Varying a nanobody against methylmalonyl-CoA mutase

The site on methylmalonyl-CoA mutase posed a problem of mixed chemistry. Its helices and loops set hydrophobic side chains among charges and exposed backbone groups, so a binder had to cover greasy surface while compensating the polar atoms it stripped of water. All structures and outcomes described here were computational estimates, and none was measured.

Target sequence: MNRPIRVLIAKVGLDGHDRGAKVIASFLRDAGMEVIYSGLRQTPQMVVNTALQEDVDVIGVSILSGAHMTVFSKLIELLKEKGMTDVLLTGGGIIPDADMKKLNEMGVGKLFIPGTNTDEVIDYIRKWVETNRPA

Starting nanobody: QVQLVESGGGVVQPGRSLRLSCAASGFSSSIRYIGWYRQAPGKQRELVARIDLVLGSTNYADSVKGRFTISRDNSKNTMYLQMNSLKPEDTAVYYCAAGSPLAVSREDFYWGQGTQVTVSS

Here is the predicted structure of the unmutated complex.
Amino acid sequence: MNRPIRVLIAKVGLDGHDRGAKVIASFLRDAGMEVIYSGLRQTPQMVVNTALQEDVDVIGVSILSGAHMTVFSKLIELLKEKGMTDVLLTGGGIIPDADMKKLNEMGVGKLFIPGTNTDEVIDYIRKWVETNRPA
Amino acid sequence: QVQLVESGGGVVQPGRSLRLSCAASGFSSSIRYIGWYRQAPGKQRELVARIDLVLGSTNYADSVKGRFTISRDNSKNTMYLQMNSLKPEDTAVYYCAAGSPLAVSREDFYWGQGTQVTVSS
Repeated sequence: MNRPIRVLIAKVGLDGHDRGAKVIASFLRDAGMEVIYSGLRQTPQMVVNTALQEDVDVIGVSILSGAHMTVFSKLIELLKEKGMTDVLLTGGGIIPDADMKKLNEMGVGKLFIPGTNTDEVIDYIRKWVETNRPA
Repeated sequence: QVQLVESGGGVVQPGRSLRLSCAASGFSSSIRYIGWYRQAPGKQRELVARIDLVLGSTNYADSVKGRFTISRDNSKNTMYLQMNSLKPEDTAVYYCAAGSPLAVSREDFYWGQGTQVTVSS
């Protein structure tokens, strides 16, 4: 009944920094989640293809380049095209509050700022999956 | 103010059909999920059928697959649950529900008042 939560962690864009993404992946694994880290400089297409092939519950996107509106919009478009179901699209980075609201209106889940406690991220993912993933 | 109003419940014989309606109004924020839950006496409220408005997909509980169909009217503020081949085990109060992209628990959902469906001889 309670299969492990599968999370894809991805860095999208030209950003070469991955320490924060690896740290969150480690904490999610310690919390009992199955974490796939797709590496640096992923395109939205690569992210969605991996998410489909790995049958993930959650896509977590780390963005440091300021391209968050374009990246999340493309991800939603591609998820729709692939017929993906019951997938949480979430992420983090330096994102203005007004843009977070716009992204939420587009269907993106909670977006985390730098310095967010990792327990908060873990709890969010667990609650979302418990509520929204079919048994 | 958000309102969800269910209608169409009633008493029917096993093997018959009912169609439930949910009229929605008053939303001030985006909604990702709309759907139907049900609660039988002494049991927990359970998902029956759901539409993901962001990804465009539907989900059904295993117990209703092939018998129930969730749909939306083109007028856009009404959702339906077509319930075919009803069984006594489908007896419950049926609730319309809506959840935003930020909703993480059922307490965050908007709920209707419920409509009773009773399947009995």

Residues were numbered sequentially along each chain, without an antibody numbering scheme. In the starting model, the nanobody's CDR2 loop faced the target's Lys80, Thr85 and Asp86, while CDR3 lay against the target's Asn104, Lys110 and the helix bearing Tyr124 and Thr131. Each mutant was made from, and compared with, the baseline, meaning the best design up to that point.

The substitution A103Y changed a CDR3 alanine that only grazed the target's Trp128. The modelled interaction became far weaker. No reliable binding arrangement emerged, perhaps because a position holding a methyl group lacked room for an aromatic ring.

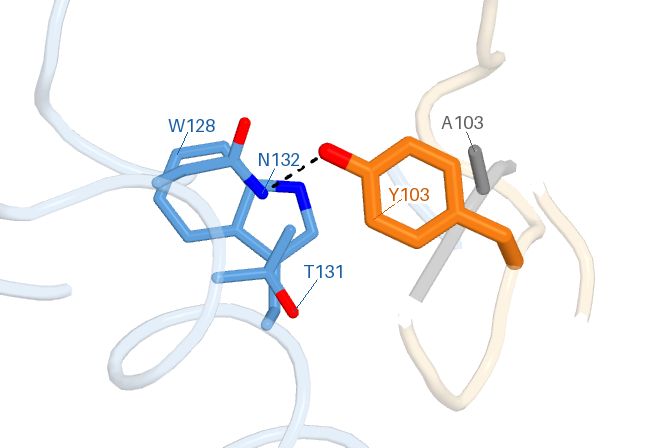
A103Y near the target's Trp128, Thr131 and Asn132, with the old side chain gray, the new one orange and target residues blue. Only one of the repeated predictions is pictured each time, with dashes for its possible hydrogen bonds; the description keeps to bonds found in a majority of the models.

In CDR2, L55Q replaced a leucine that rested against the target's Lys80. This also weakened the modelled interaction greatly, leaving the nanobody's placement uncertain. Lysine has a hydrocarbon stem beneath its charge, which a polar amide may have covered less well than leucine did.

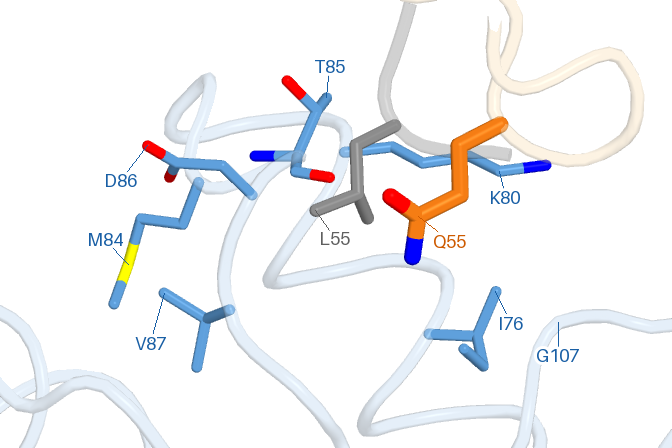
L55Q beside the target's Ile76, Lys80 and the loop from Met84 to Val87.

The next mutant combined L55V, at the same contact with the target's Lys80, and F109I, where a CDR3 ring lay on the target's Thr131. A much weaker modelled interaction resulted, without a dependable structure. Both new side chains were hydrophobic but smaller, so lost reach at either position was a possible cause.

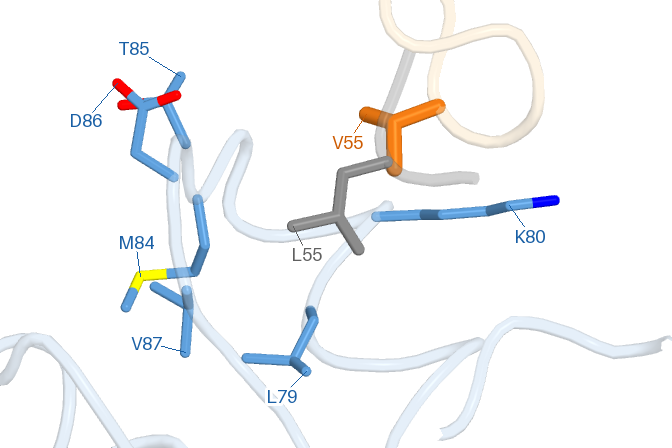
L55V overlaid on the baseline pose, near the target's Leu79, Lys80, Thr85 and Val87.

V54Y enlarged a CDR2 valine that brushed the target's Lys80, Met106 and Gly107. In the model, the interaction weakened sharply. Crowding was plausible, although there were no trustworthy new contacts to confirm it.

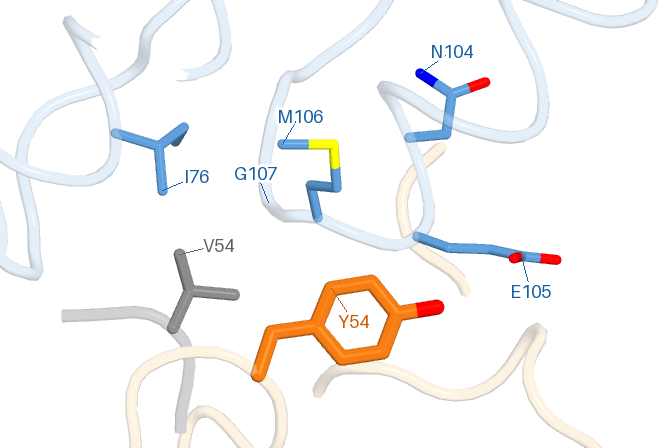
V54Y with the target's Ile76 and the stretch from Asn104 to Gly107.

D52N and V104T came together. The nanobody's Asp52 had no consistent target partner, while its Val104 leaned on the target's Tyr124 and Lys127 and hydrogen-bonded through its backbone to Thr131. The pair made the modelled interaction far weaker. The complex could not be placed reliably, and this mutant alone could not show which substitution was responsible.

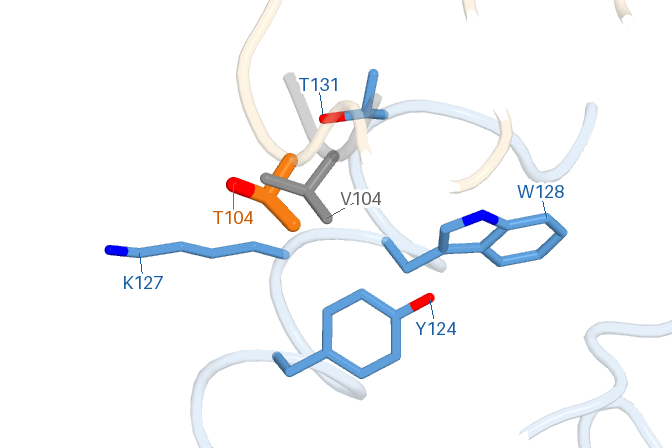
V104T among the target's Tyr124, Lys127, Trp128 and Thr131.

V54L lengthened the valine near the target's Met106, while L102Q replaced a CDR3 leucine lying against the target's Asn104 and Lys110. Again the modelled interaction was much weaker, with no settled arrangement. Extra bulk in CDR2 or lost hydrophobic cover in CDR3 could each have contributed.

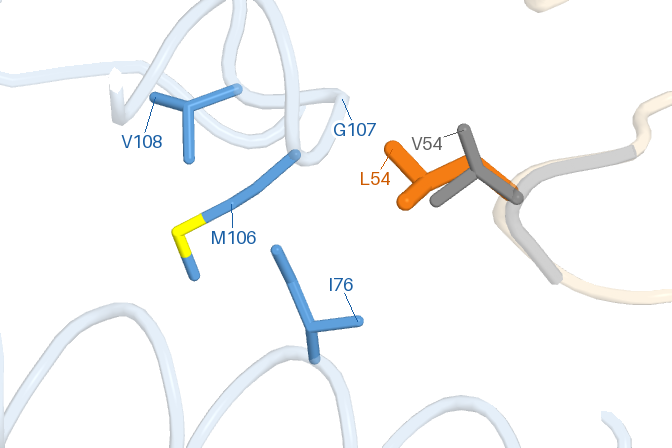
V54L superimposed on the baseline pose, beside the target's Ile76, Met106, Gly107 and Val108.

S105Y and F109S altered CDR3 residues facing the target's Thr131, which the serine skimmed and the phenylalanine pressed against. The modelled interaction weakened greatly. No credible complex was predicted, suggesting that a ring added at one position could not stand in for the ring removed at the other, or was itself an obstacle.

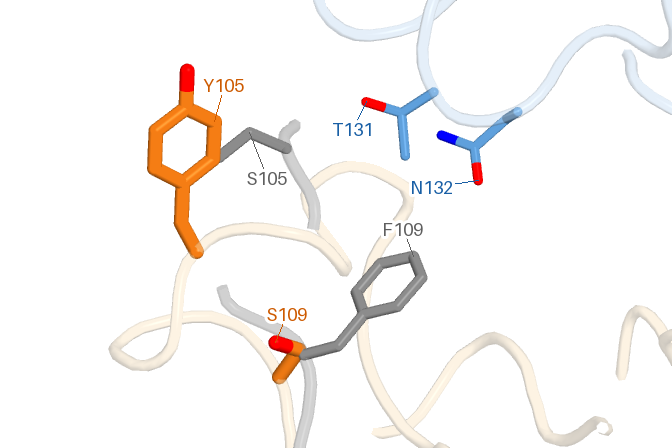
S105Y and F109S laid onto the baseline pose, near the target's Thr131 and Asn132.

V104T was then made alone, changing the valine that met the target's Tyr124, Lys127 and Thr131. The modelled interaction became far stronger, and this mutant became the baseline. Threonine kept the same packing and backbone hydrogen bond. Elsewhere, the nanobody's Arg32 reached the target's Trp128, and its Tyr33 hydrogen-bonded to the target's Asp86. Its Asp52 now sat near that like-charged aspartate, and its Arg50 stopped packing against the target's Asn132.

Threonine resembles valine in shape but swaps a methyl for a hydroxyl, which may have suited these partly polar neighbours, though the unchanged local contacts did not explain so large a gain. The comparison also implicated D52N in the earlier paired loss, at least alongside threonine.

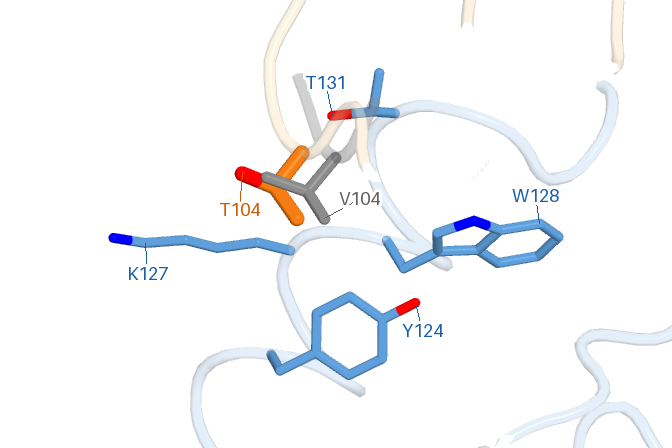
V104T facing the target's Tyr124, Lys127, Trp128 and Thr131.

On this baseline, L55F was paired with L102Q. The nanobody's Leu55 now touched the target's Leu79 and Thr85, and its Leu102 covered the target's Asn104, Gly109 and Lys110. The modelled interaction got weaker. The new ring met the target's Ile76, Lys80 and Thr85, but the glutamine retained only Asn104. The nanobody also shifted: its Arg32 left the target's Val87 and Trp128 for Gly107, its Tyr37 bonded to the backbone of the target's Thr131, and its Ser30 lost packing against the target's Glu105. Reduced CDR3 packing was a reasonable explanation, but neither substitution was isolated.

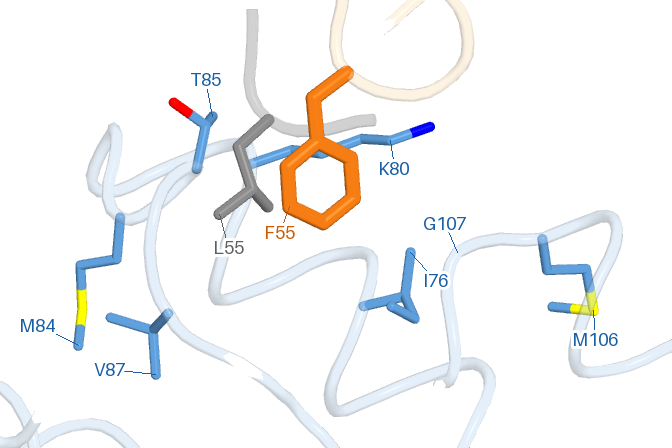
L55F with nearby target residues including Ile76, Lys80, Thr85 and Val87.

L55N replaced the leucine on the target's Leu79 and Thr85, and S105T changed a serine whose backbone bonded to the target's Thr131. Together they left the modelled interaction far weaker and its geometry unresolved. As with glutamine, an amide may have been a poor match for the surface facing nanobody position 55, although the threonine could also have mattered.

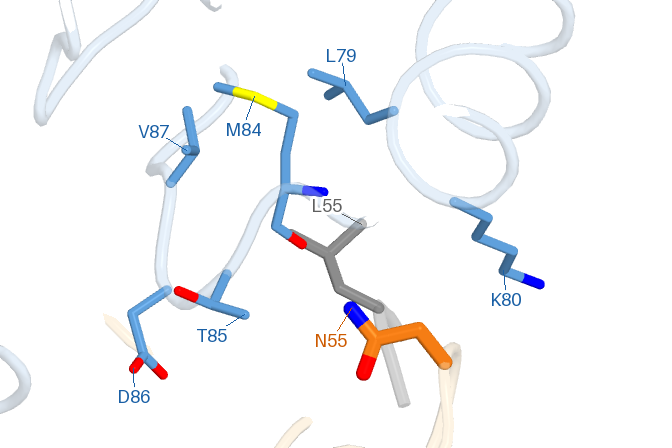
L55N overlaid on the baseline pose, beside the target's Leu79, Lys80 and Met84 to Val87.

F109N exchanged the ring on the target's Thr131 for a small amide. The result was a much weaker modelled interaction, with no reliable placement. This single substitution suggested that the nanobody's Phe109 supplied useful bulk, consistent with the paired mutants that had removed it.

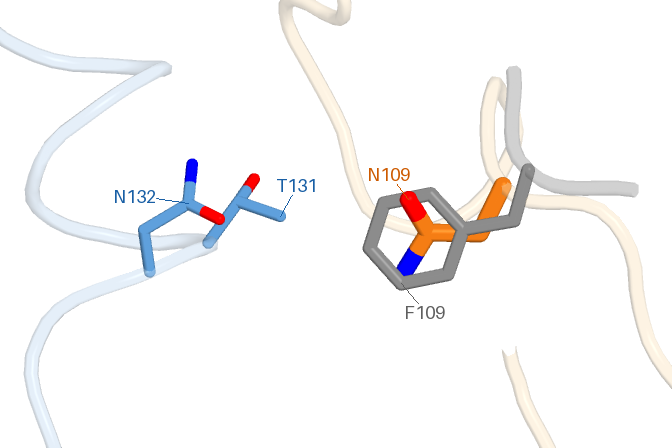
F109N next to the target's Thr131 and Asn132.

In CDR1, R32Y removed an arginine that hydrogen-bonded to the backbone of the target's Val87 and lay against Trp128. The modelled interaction weakened severely, and no convincing complex remained. A rigid tyrosine probably could not reproduce the way arginine's long, flexible side chain delivered a hydrogen bond donor to the backbone.

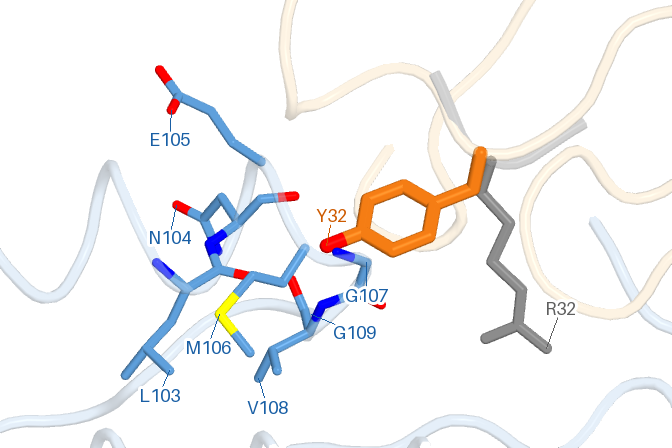
R32Y superimposed on the baseline pose, along the target's Leu103 to Gly109.

S30G was combined with L55F. The CDR1 serine had touched the target's Glu105 and bonded to its backbone, while the leucine sat on the target's Leu79 and Thr85. The modelled interaction grew stronger, and both substitutions joined V104T in the baseline. The glycine made only glancing contact with the target's Asn104 and Glu105, whereas the phenylalanine spread across the target's Ile76, Leu79, Lys80 and Val87. Broader hydrophobic cover was a likely benefit, but glycine might also have let CDR1 relax, so the credit belonged to the pair.

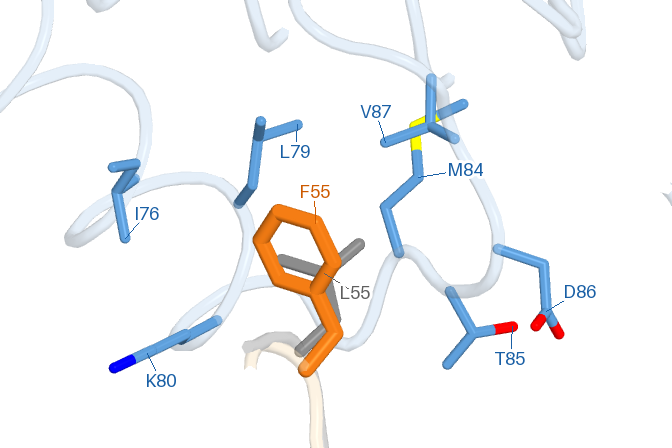
L55F among target residues including Ile76, Leu79, Lys80 and Val87.

S57M and A103S followed. The nanobody's Ser57 touched the target's Thr85 and hydrogen-bonded to Asp86, and the backbone of its Ala103 bonded to the target's Asn132. This mutant's modelled interaction was far weaker. Methionine kept the Thr85 contact but lost the bond to Asp86, while the new serine preserved the backbone bond. The nanobody's Ser29 and Pro101 gained packing against the target's Glu105 and Val108, respectively, and its Asp52 no longer sat close to the target's Asp86. Losing the Ser57 hydroxyl may have outweighed these apparent benefits, though A103S could not be excluded.

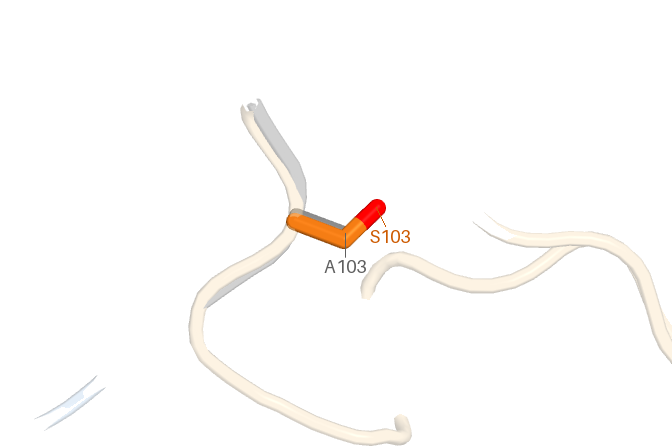
A103S, with no target residue near enough to be drawn.

P101V replaced a CDR3 proline that rested on the target's Gly107 and made backbone hydrogen bonds to Tyr124 and Trp128. The modelled interaction was essentially unchanged, so the baseline kept proline. Valine touched the target's Asn104, Gly107, Val108 and Gly109 and held the bond to Tyr124, but lost the one to Trp128. The nanobody's Tyr33 gained packing against that tryptophan, while its Leu102 lost the target's Gly109 and its Ala103 lost the bond to the target's Asn132. Gains and losses apparently cancelled.

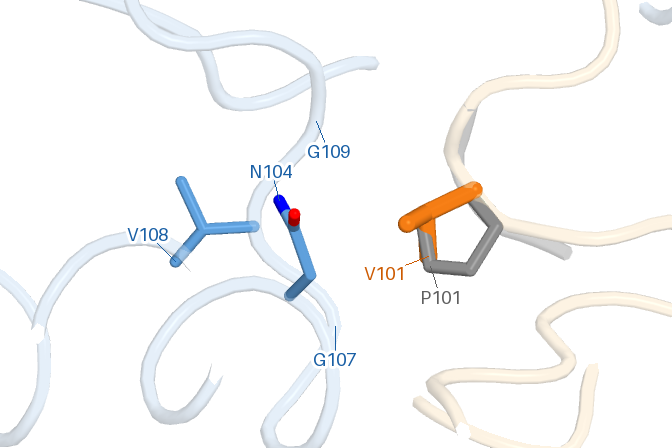
P101V beside the target's Asn104, Gly107, Val108 and Gly109.

R32Y and P101V were also combined, replacing the arginine bonded to the backbone of the target's Val87 and the proline that met the target's Gly107, Tyr124 and Trp128. The modelled interaction became much weaker, with no dependable arrangement. Because P101V alone had been tolerated and R32Y had been damaging on the previous baseline, the arginine substitution was the likelier cause.

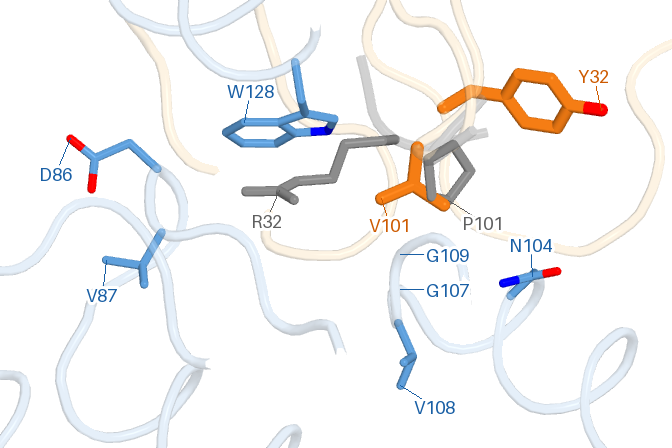
P101V and R32Y near target residues including Asp86, Val87, Gly107 and Trp128.

The best design overall carried S30G, L55F and V104T. Its modelled interaction was far stronger than that of the starting nanobody, and its interface was predicted with confidence.

Final nanobody: QVQLVESGGGVVQPGRSLRLSCAASGFSSGIRYIGWYRQAPGKQRELVARIDLVFGSTNYADSVKGRFTISRDNSKNTMYLQMNSLKPEDTAVYYCAAGSPLATSREDFYWGQGTQVTVSS

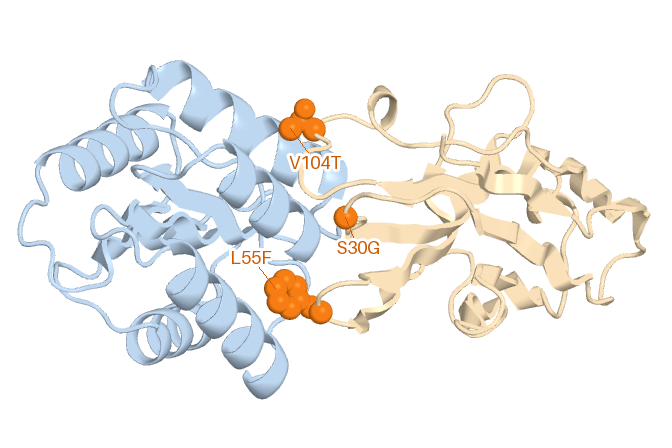
The whole final complex, with the target pale blue, the nanobody pale orange and side chains that differ from the start as orange spheres.

Against this target, the predictions favored hydrophobic cover beside well-placed polar groups. In CDR2, that meant Phe55, accompanied by Gly30 in CDR1, over the target's Ile76, Leu79, Lys80 and Val87. The target's Asp86 took a salt bridge from the nanobody's Arg50 and hydrogen bonds from its Ser57 and Asn59, although Arg50 and Asn59 were never varied. In CDR1, the models preferred Arg32 reaching the target's backbone. In CDR3, they favored proline or valine at 101, leucine at 102, a small alanine at 103, threonine at 104 against the target's Tyr124 and Lys127, and phenylalanine at 109 over the target's Thr131.

The predictions disfavored amides at nanobody positions 55 and 109 and tyrosine at 32, 54 or 103. Less directly, paired mutants argued against glutamine at 102, methionine at 57 and asparagine at 52, even though the nanobody's Asp52 lay near a like charge in the final model.